# An antibody Fv against an HTH gntR-type domain-containing protein

The target, an HTH gntR-type domain-containing protein: MVPTEGNTVPPRYRYEQIADDLAERIASGEFAPGSKLPSRRELIEHYGVTEPVIDRAMQILRIKGITETLPGVGVFVAE

The starting Fv, with VH and VL each numbered sequentially: VH: EVQLVESGGGLVQPGGSLRLSCAASGLTFSFYRSSWVRQAPGKGLEWVSVFENENLKKNADSVKGRFTISRDNSKNTLYLQMNSLRAEDTAVYYCARGAGSAYFSVWGQGTTVTVSS VL: DIQMTQSPSSLSASVGDRVTITCRASQSEYSSYNWYQQKPGKAPKLLIYAASKLQSGVPSRFSGSGSGTDFTLTISSLQPEDFAIYYCQEHLFLESRYTFGPGTKVDIK

Predicted starting complex, target first:
């Protein structure tokens, strides 16, 4: 897990670091508004973590309104 | 003062091996992306290998199977074990640290590897 | 499989000129872009990350922009210390792969 540039104290939990990283990529436009995020499996593979860790990170993004879930379709960057 | 200092470069024959080291001072490798990037004489930059964490290490296709990245957090040191060296591996090898989308934000000054008969 | 490109490969410019360097990405999906400066005999230096964010300590005359497959580094008023080679760099999220463009040399006119 990789903290954001300029941060001298890393977040305590992997899922927080992942949520922060995804939020930064959304804010920068790497994942554009309204676009579909990589699948759960792709995120697990990218970050080298377990499914519960990804699920908790995604929950943070959902609660903050950064993403929206369309059941059976996927997770999307909020408009 | 933040510094990355590479060592272990030198002259080696094709098929030989070298181990590069990168010592960090004024910054930590723990929790950060650590990488090797090389530059052949007169050429551009080429990513070689990345260490994100113990579960996520990746090599460029050109060195897959021959190079192994590792990191000792207690010594704050990154390593690159280079085996089965070829002439095309001749380059300056840079150590770099990154975080988030700033993939290579701190760089060492490089160590030179020359692979020649 | 598709290579990144940079244009121009080189240019000559005078102090005070506005300089624009363009990078074309290998693909558009889940990718991010950084810009680096390298002076002769020195290590590269990060200028811009996430396409448009200025790295700490980098002068504000440098800026980045772009989306999709076309990305631009702009130097609004070229200074003597800006004569260097500039590289764009792509990261492909799903492949965890990093690729540098071929570089653009900026020379004094």
């Amino acid at each position: 897990m990789v903290p954001t540039e300029g941060n001298t104290v890393p977040p305590r939990y992997r899922y927080e670091q992942i949520a922060d990283d995804l939020a930064e990529r959304i804010a920068s436009g790497e994942f554009a508004p309204g676009s579909k995020l990589p699948s759960r499996r792709e995120l697990i593979e990218h970050y080298g973590v377990t499914e519960p860790v990804i699920d908790r990170a995604m929950q943070i993004l959902r609660i903050k309104g950064i993403t929206e879930t369309l059941p059976g379709v996927g997770v999307f960057v909020a408009e | 003062e933040v510094q990355l200092v590479e060592s272990g470069g030198g002259l080696v024959q094709p098929g030989g091996s070298l181990r590069l080291s990168c010592a960090a001072s004024g910054l930590t490798f723990s929790f950060y992306r650590s990488s090797w990037v090389r530059q052949a004489p007169g050429k551009g930059l080429e990513w070689v290998s990345v260490f994100e964490n113990e579960n996520l290490k990746k090599n460029a296709d050109s060195v897959k199977g021959r190079f192994t990245i590792s990191r000792d957090n207690s010594k704050n040191t990154l390593y690159l074990q280079m085996n089965s060296l070829r002439a095309e591996d001749t380059a300056v090898y840079y150590c770099a640290r990154g975080a988030g989308s700033a993939y290579f934000s701190v760089w060492g000054q490089g160590t030179t590897v020359t692979v020649s008969s | 499989d598709i290579q990144m490109t940079q244009s121009p490969s080189s240019l000559s410019a005078s102090v005070g000129d506005r300089v624009t360097i363009t990078c074309r990405a290998s693909q558009s999906e889940y990718s991010s872009y950084n810009w680096y400066q390298q002076k002769p005999g020195k290590a590269p230096k990060l200028l811009i990350y996430a396409a448009s964010k200025l790295q700490s300590g980098v002068p504000s005359r440098f800026s980045g922009s772009g989306s999709g497959t076309d990305f631009t580094l702009t130097i609004s008023s070229l200074q003597p210390e800006d004569f260097a080679i500039y590289y764009c760099q792509e990261h492909l999220f799903l492949e965890s792969r990093y690729t540098f463009g071929p570089g653009t040399k900026v020379d004094i006119k």

All structures here are computed, and effects on binding are judged from those predictions rather than measured.

## CDR-H1 and the surrounding loops

The mutant containing VH F31N and VH S105D is predicted to bind more tightly than the starting Fv and becomes the parent. VH Phe31 only grazes the target's N-terminal stretch, and VH Ser105 hydrogen-bonds to target Glu5. Neither replacement holds a contact, and the Fv settles differently. It gives up several interactions, including that of VH Tyr32 with target Pro3, but gains salt bridges from VH Arg33 to target Asp21 and from VH Glu52 to target Arg25. VH Ser101 also comes to rest against that arginine. The benefit probably lies in this new hold on a target helix, though neither swap can be credited alone.

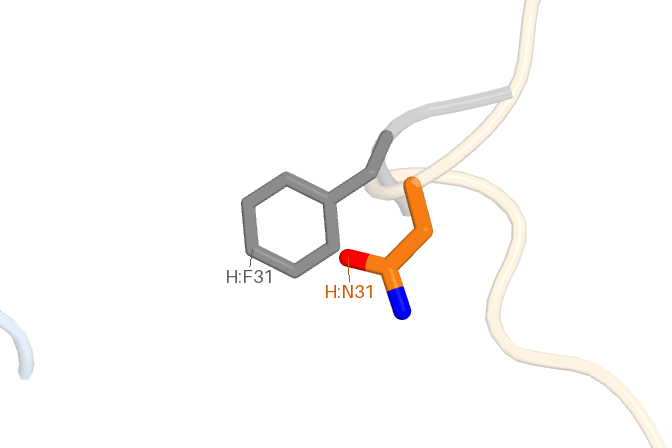
VH F31N, with the old binder laid onto the new pose and no target residue near enough to draw; close-ups show old side chains in gray, new ones in orange and target residues in blue. In every panel, a dashed line is a polar contact in that particular model; the text follows the consensus of the predictions, so the two can differ.

Our model estimates that VH R33K with VL F93H greatly diminishes binding, so the parent stays. No reliable complex emerges. In the parent, VL Phe93 of CDR-L3 nestles among target Arg25, Phe31, Pro38, Leu43, His46 and Tyr47, and its backbone hydrogen-bonds to His46. Lysine preserves the charge at VH 33, whereas histidine puts a smaller, polar ring into a largely hydrophobic pocket, making it the likelier cause.

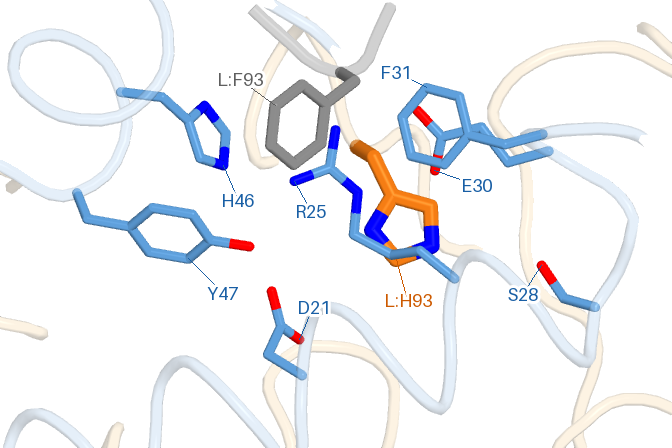
VL F93H with target residues including Arg25, Phe31, His46 and Tyr47.

For predicted binding, VH S30T with VH L56I is inconsequential, and neither swap is kept. VH 30 makes no lasting contact as serine or threonine. In CDR-H2, VH Ile56 lies more fully against target His46 and Tyr47 than the leucine does, without apparent benefit.

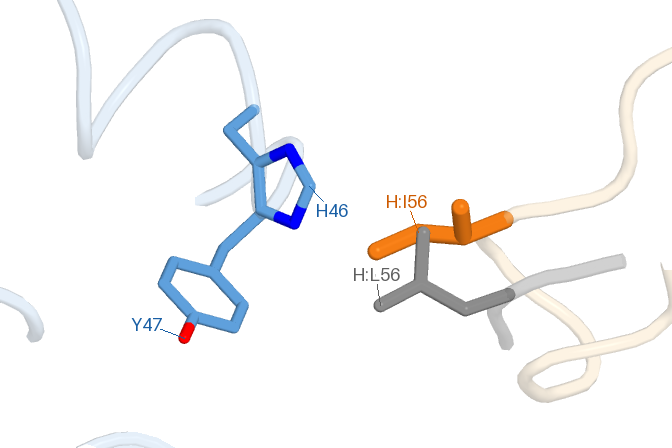
VH L56I with target His46 and Tyr47.

Combining VH R33K with VL K53Y gives a tighter predicted binder, which becomes the new parent. VH Lys33 keeps the salt bridge to target Asp21 and, like arginine, sits near the positive charge of target Arg25. VL Lys53 brushes target Ala27, Ser28 and Gly29, while the tyrosine has no regular partner. These contacts do not explain the gain. Tolerance of VH Lys33 does, however, strengthen the case against VL F93H.

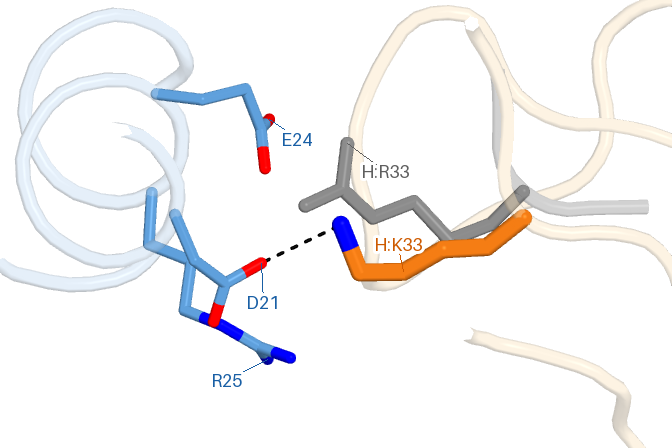
VH R33K with target Asp21, Glu24 and Arg25.

## CDR-H3 and the light-chain surface

The sequence containing VH G100D and VL S32A is predicted to bind far more loosely and is set aside. VH Gly100, in CDR-H3, only skims target Glu24 and Ser28. Aspartate presses a negative charge against Glu24, and neighbouring VH Ser101 loses its hydrogen bonds to that residue and its contact with target Arg25. VL 32 touches target Glu30 as either serine or alanine, so repulsion at VH 100 is the more evident explanation.

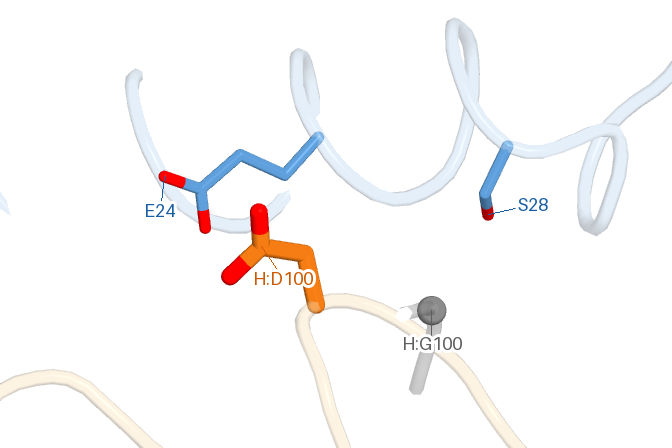
VH G100D with target Glu24 and Ser28.

By our model's estimate, VL Y49I with VL F93V sharply weakens binding, and the parent stands. The complex cannot be placed with confidence. Framework residue VL Tyr49 has only a glancing contact with target Ser28, whereas VL Phe93 fills a pocket. Valine is hydrophobic but probably too short to do the same.

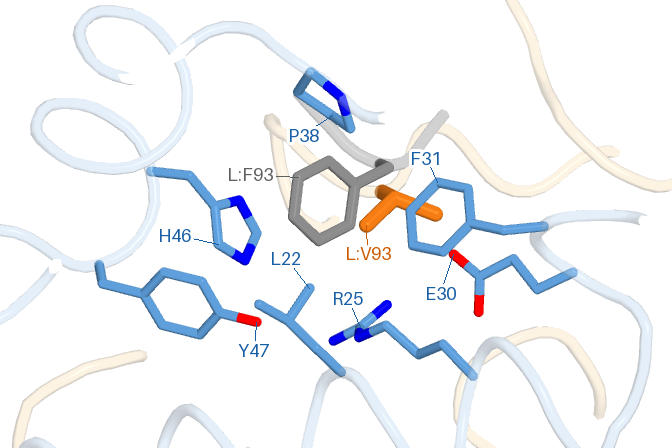
VL F93V laid onto the earlier design's pose, with target residues including Arg25, Phe31, Pro38 and Tyr47.

The pair VL F93I and VL L94Y is very harmful to predicted binding and is dropped. Again there is no dependable structure. Isoleucine lacks the broad face of a phenyl ring, and tyrosine may crowd the place where VL Leu94 meets target Pro38 and Glu42. Either could unseat CDR-L3.

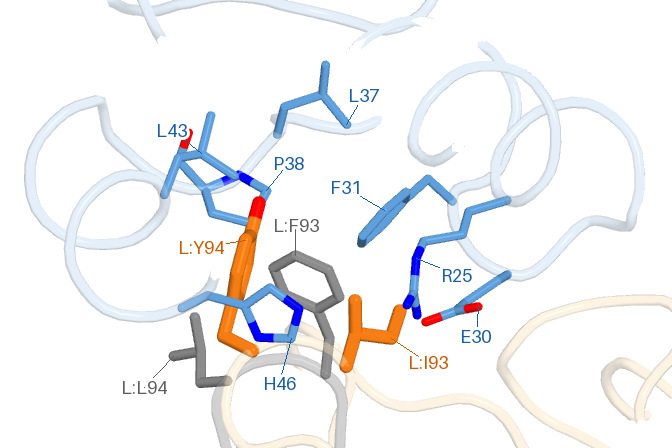
VL F93I and VL L94Y laid onto the earlier design's pose, with target residues including Phe31, Pro38, Leu43 and His46.

With VH N55S and VL F93L, the Fv is a much looser predicted binder than the parent, which is retained. The model finds no convincing arrangement. VH Asn55 makes only passing contact with target Arg14, so suspicion falls on the leucine, whose hydrophobicity may not make up for the missing ring.

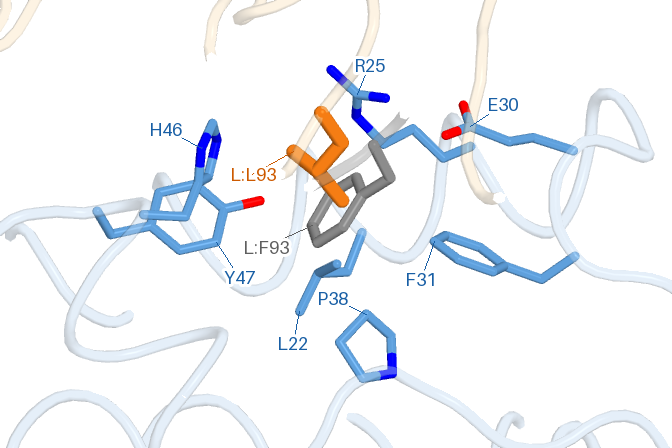
VL F93L with target residues including Leu22, Arg25, Phe31 and Tyr47.

The mutant carrying VH L56N and VL F93L is also expected to bind far more loosely and is not kept. Here a repositioned complex is modelled. VL Leu93 retains target Arg25 and His46 but no longer reaches Phe31, Pro38, Leu43 or Tyr47. VH Asn56 trades side-on contact with target His46 for a hydrogen bond to its backbone. Other hydrogen bonds appear, but the salt bridges of VH Lys33 and VH Glu52 break. Scattered polar gains seem a poor exchange for a filled pocket and paired charges.

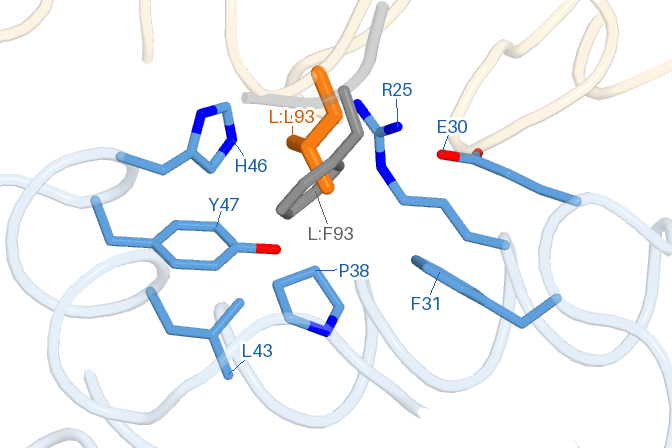
VL F93L with target Arg25, Phe31, Pro38, Leu43, His46 and Tyr47.

## Around target Glu24, Glu30 and His46

Our model estimates a large loss of binding for VH L56I with VL Y49D, leaving the parent in place. VH Ile56 still rests against target His46, while VL Asp49 loses the tyrosine's faint contact with target Ser28. The Fv moves, gaining light-chain contacts but losing the bonds from VH Glu52 to target Arg25 and from VH Ser101 to target Glu24. Since VH L56I was tolerated earlier, the aspartate is the likelier culprit, perhaps because the facing surface is already acidic.

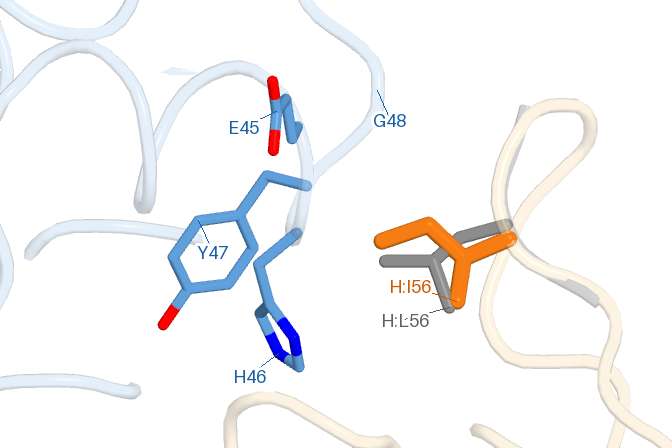
VH L56I, with the old binder laid onto the new pose, beside target Glu45, His46, Tyr47 and Gly48.

For binding, VH K33N with VL H91F is predicted to be highly detrimental, and both are discarded. Neutral VH Asn33 cannot keep the salt bridge to target Asp21. VL Phe91 leans against target Arg25 and Glu30 but cannot supply the histidine's hydrogen bond to Glu30. In the altered pose, VH Ser101 hydrogen-bonds to target Arg25 instead of Glu24. Each swap deprives a target carboxylate of a partner, so both may contribute.

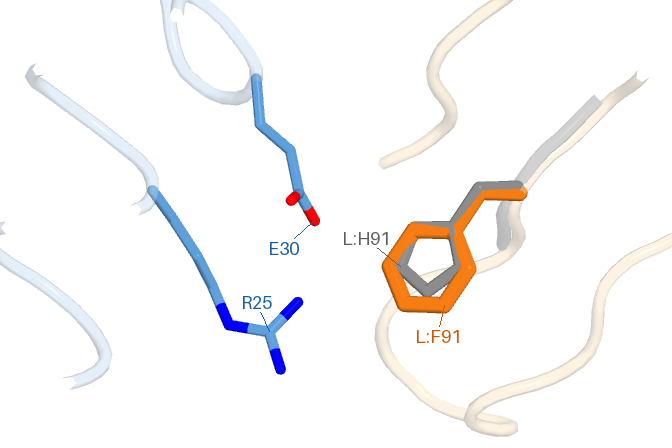
VL H91F with target Arg25 and Glu30.

VH S101T together with VL S32L yields a far weaker predicted binder, and the parent remains. VH Ser101 engages target Glu24 through both backbone and side chain. Threonine keeps the contact with target Arg25 but hydrogen-bonds to Glu30 instead. VL Leu32 still touches target Glu30, while VL Ala50 parts from target Gly29. Extra bulk at either position may disturb a close fit.

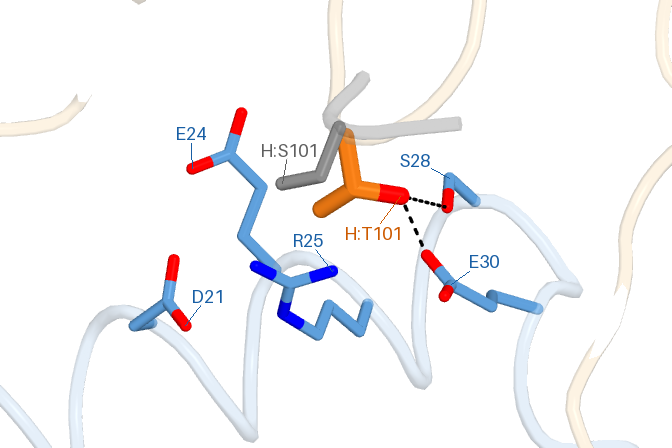
VH S101T with target residues including Glu24, Arg25 and Glu30.

The sequence containing VH L56F and VH Y103R is predicted to bind much less tightly and is passed over. Locally, both swaps add something. VH Phe56 covers target Tyr47 as well as His46, and VH Arg103 forms a salt bridge to target Glu24, where the tyrosine merely brushes Ser28. Yet the Fv reorients and loses its salt bridges to target Asp21 and Arg25, which apparently matter more than the new contacts.

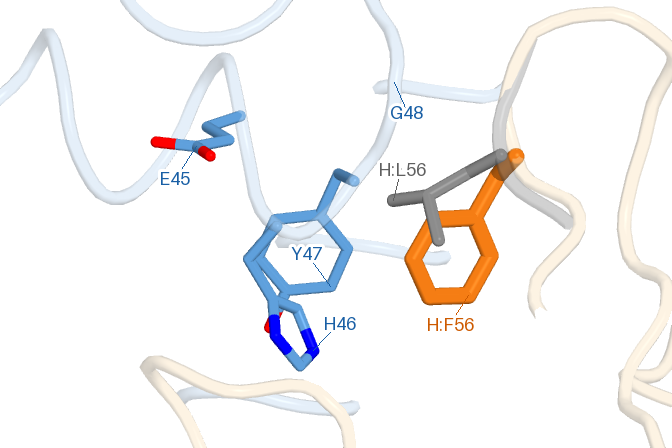
VH L56F, with the old binder laid onto the new pose, beside target Glu45, His46, Tyr47 and Gly48.

## CDR-L1, CDR-L3 and the heavy-chain rim

Our model estimates that VL Y30P with VL S96K greatly reduces binding, so neither is adopted. VL Tyr30 lies across target Phe31, Leu37 and Pro38 and hydrogen-bonds to the Leu37 backbone. Proline can offer neither that reach nor that bond, and it ends up grazing target Pro11 and Arg12. VL Ser96 sits lightly by target His46, but the lysine pairs with target Asp21 and Glu24. Such different partners suggest a substantially displaced Fv.

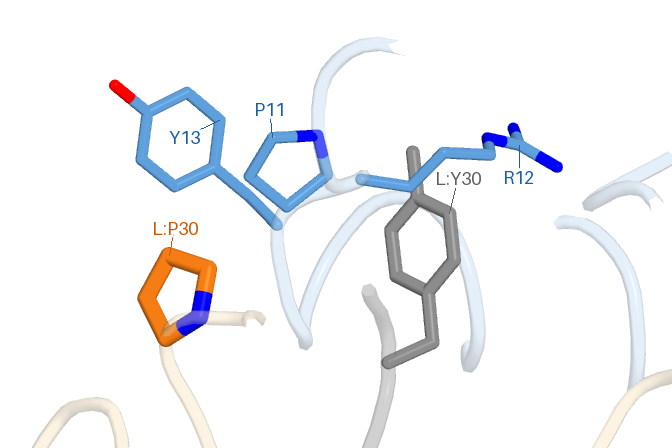
VL Y30P, with the old binder laid onto the new pose, beside target Pro11, Arg12 and Tyr13.

Predicted binding suffers severely from VH G100Y with VL S32D, and the parent is unchanged. No trustworthy complex is obtained. Tyrosine may not fit where VH Gly100 passes target Glu24 and Ser28, and VL Asp32 would bring a like charge up to target Glu30. Their effects cannot be separated.

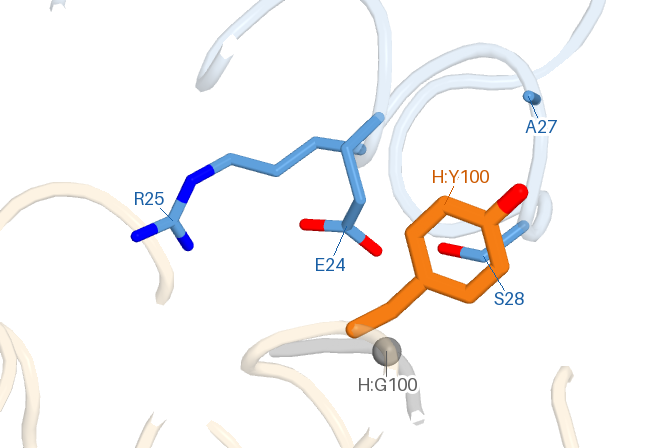
VH G100Y laid onto the earlier design's pose, with target Glu24, Arg25, Ala27 and Ser28.

Pairing VL Y30R with VL F93L produces a far looser predicted binder, which is not carried forward. Its placement on the target is uncertain. Both original rings contact target Phe31 and Pro38, so the swaps probably strip this hydrophobic patch of its aromatic cover.

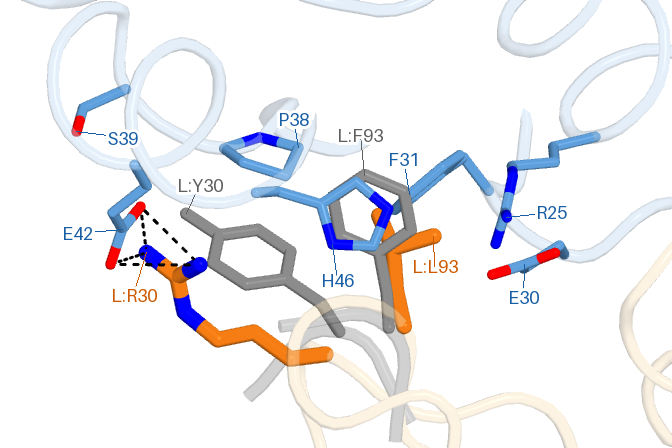
VL F93L and VL Y30R with target residues including Phe31, Pro38, Glu42 and His46.

The mutant containing VH N55Y and VH Y103L is predicted to bind more loosely, and the parent is kept. VH Tyr55 meets target Arg14 more fully than the asparagine does, while VH Leu103 loses the slight contact with target Ser28. VH Ser101 even gains a hydrogen bond to target Arg25. The contacts give no clear reason for the decline.

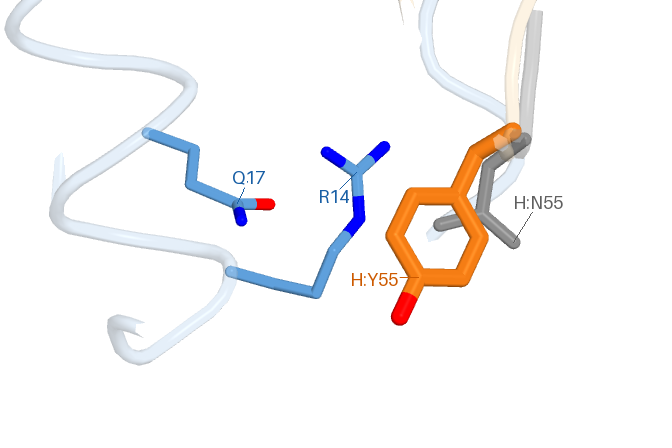
VH N55Y with target Arg14 and Gln17.

Our model estimates that VH N55Q with VH S101K diminishes binding, so the parent holds. VH Gln55, like asparagine, only brushes target Arg14. VH Lys101 replaces the serine's hydrogen bonds with salt bridges to target Asp21 and Glu24. However, VH Lys33 loses Asp21, and VL Tyr30 loses its bond to target Leu37. The new lysine appears to compete for an acid that already has a partner.

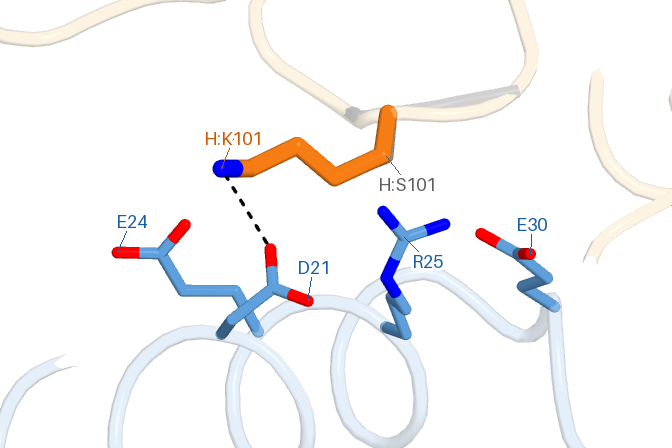
VH S101K with target Asp21, Glu24, Arg25 and Glu30.

## The complete interface

The best design carries VH F31N, VH R33K, VH S105D and VL K53Y. It is predicted to bind far better than the starting Fv, with a confidently modelled interface.

Its sequence: VH: EVQLVESGGGLVQPGGSLRLSCAASGLTFSNYKSSWVRQAPGKGLEWVSVFENENLKKNADSVKGRFTISRDNSKNTLYLQMNSLRAEDTAVYYCARGAGSAYFDVWGQGTTVTVSS VL: DIQMTQSPSSLSASVGDRVTITCRASQSEYSSYNWYQQKPGKAPKLLIYAASYLQSGVPSRFSGSGSGTDFTLTISSLQPEDFAIYYCQEHLFLESRYTFGPGTKVDIK

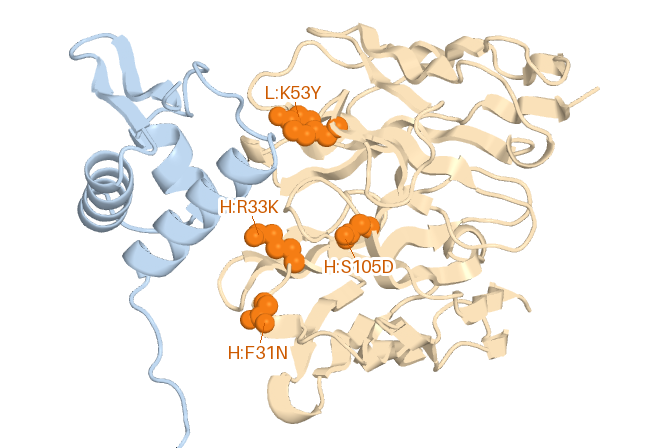
The whole final complex, with the target pale blue, the binder pale orange and side chains that differ from the start as orange spheres.

The predictions favor a hydrophobic anchor beside a precisely arranged polar network, although paired swaps make each assignment an inference. The target pocket lined by Arg25, Phe31, Pro38, Leu43, His46 and Tyr47 prefers phenylalanine at VL 93, as every mutant with histidine, valine, isoleucine or leucine there fares far worse. VL Tyr30 and VL Leu94 extend the cover around target Pro38, and leucine or isoleucine at VH 56 suits target His46.

The polar side calls for a positive residue at VH 33 facing target Asp21, glutamate at VH 52 facing target Arg25, a compact serine at VH 101 for target Glu24, and a hydrogen-bonding histidine at VL 91 for target Glu30. The predictions favor keeping VH 100 as glycine and VL 32 as serine. They argue against crowding these positions, placing acids beside target Glu24 or Glu30, and adding salt bridges that displace those already holding the helix.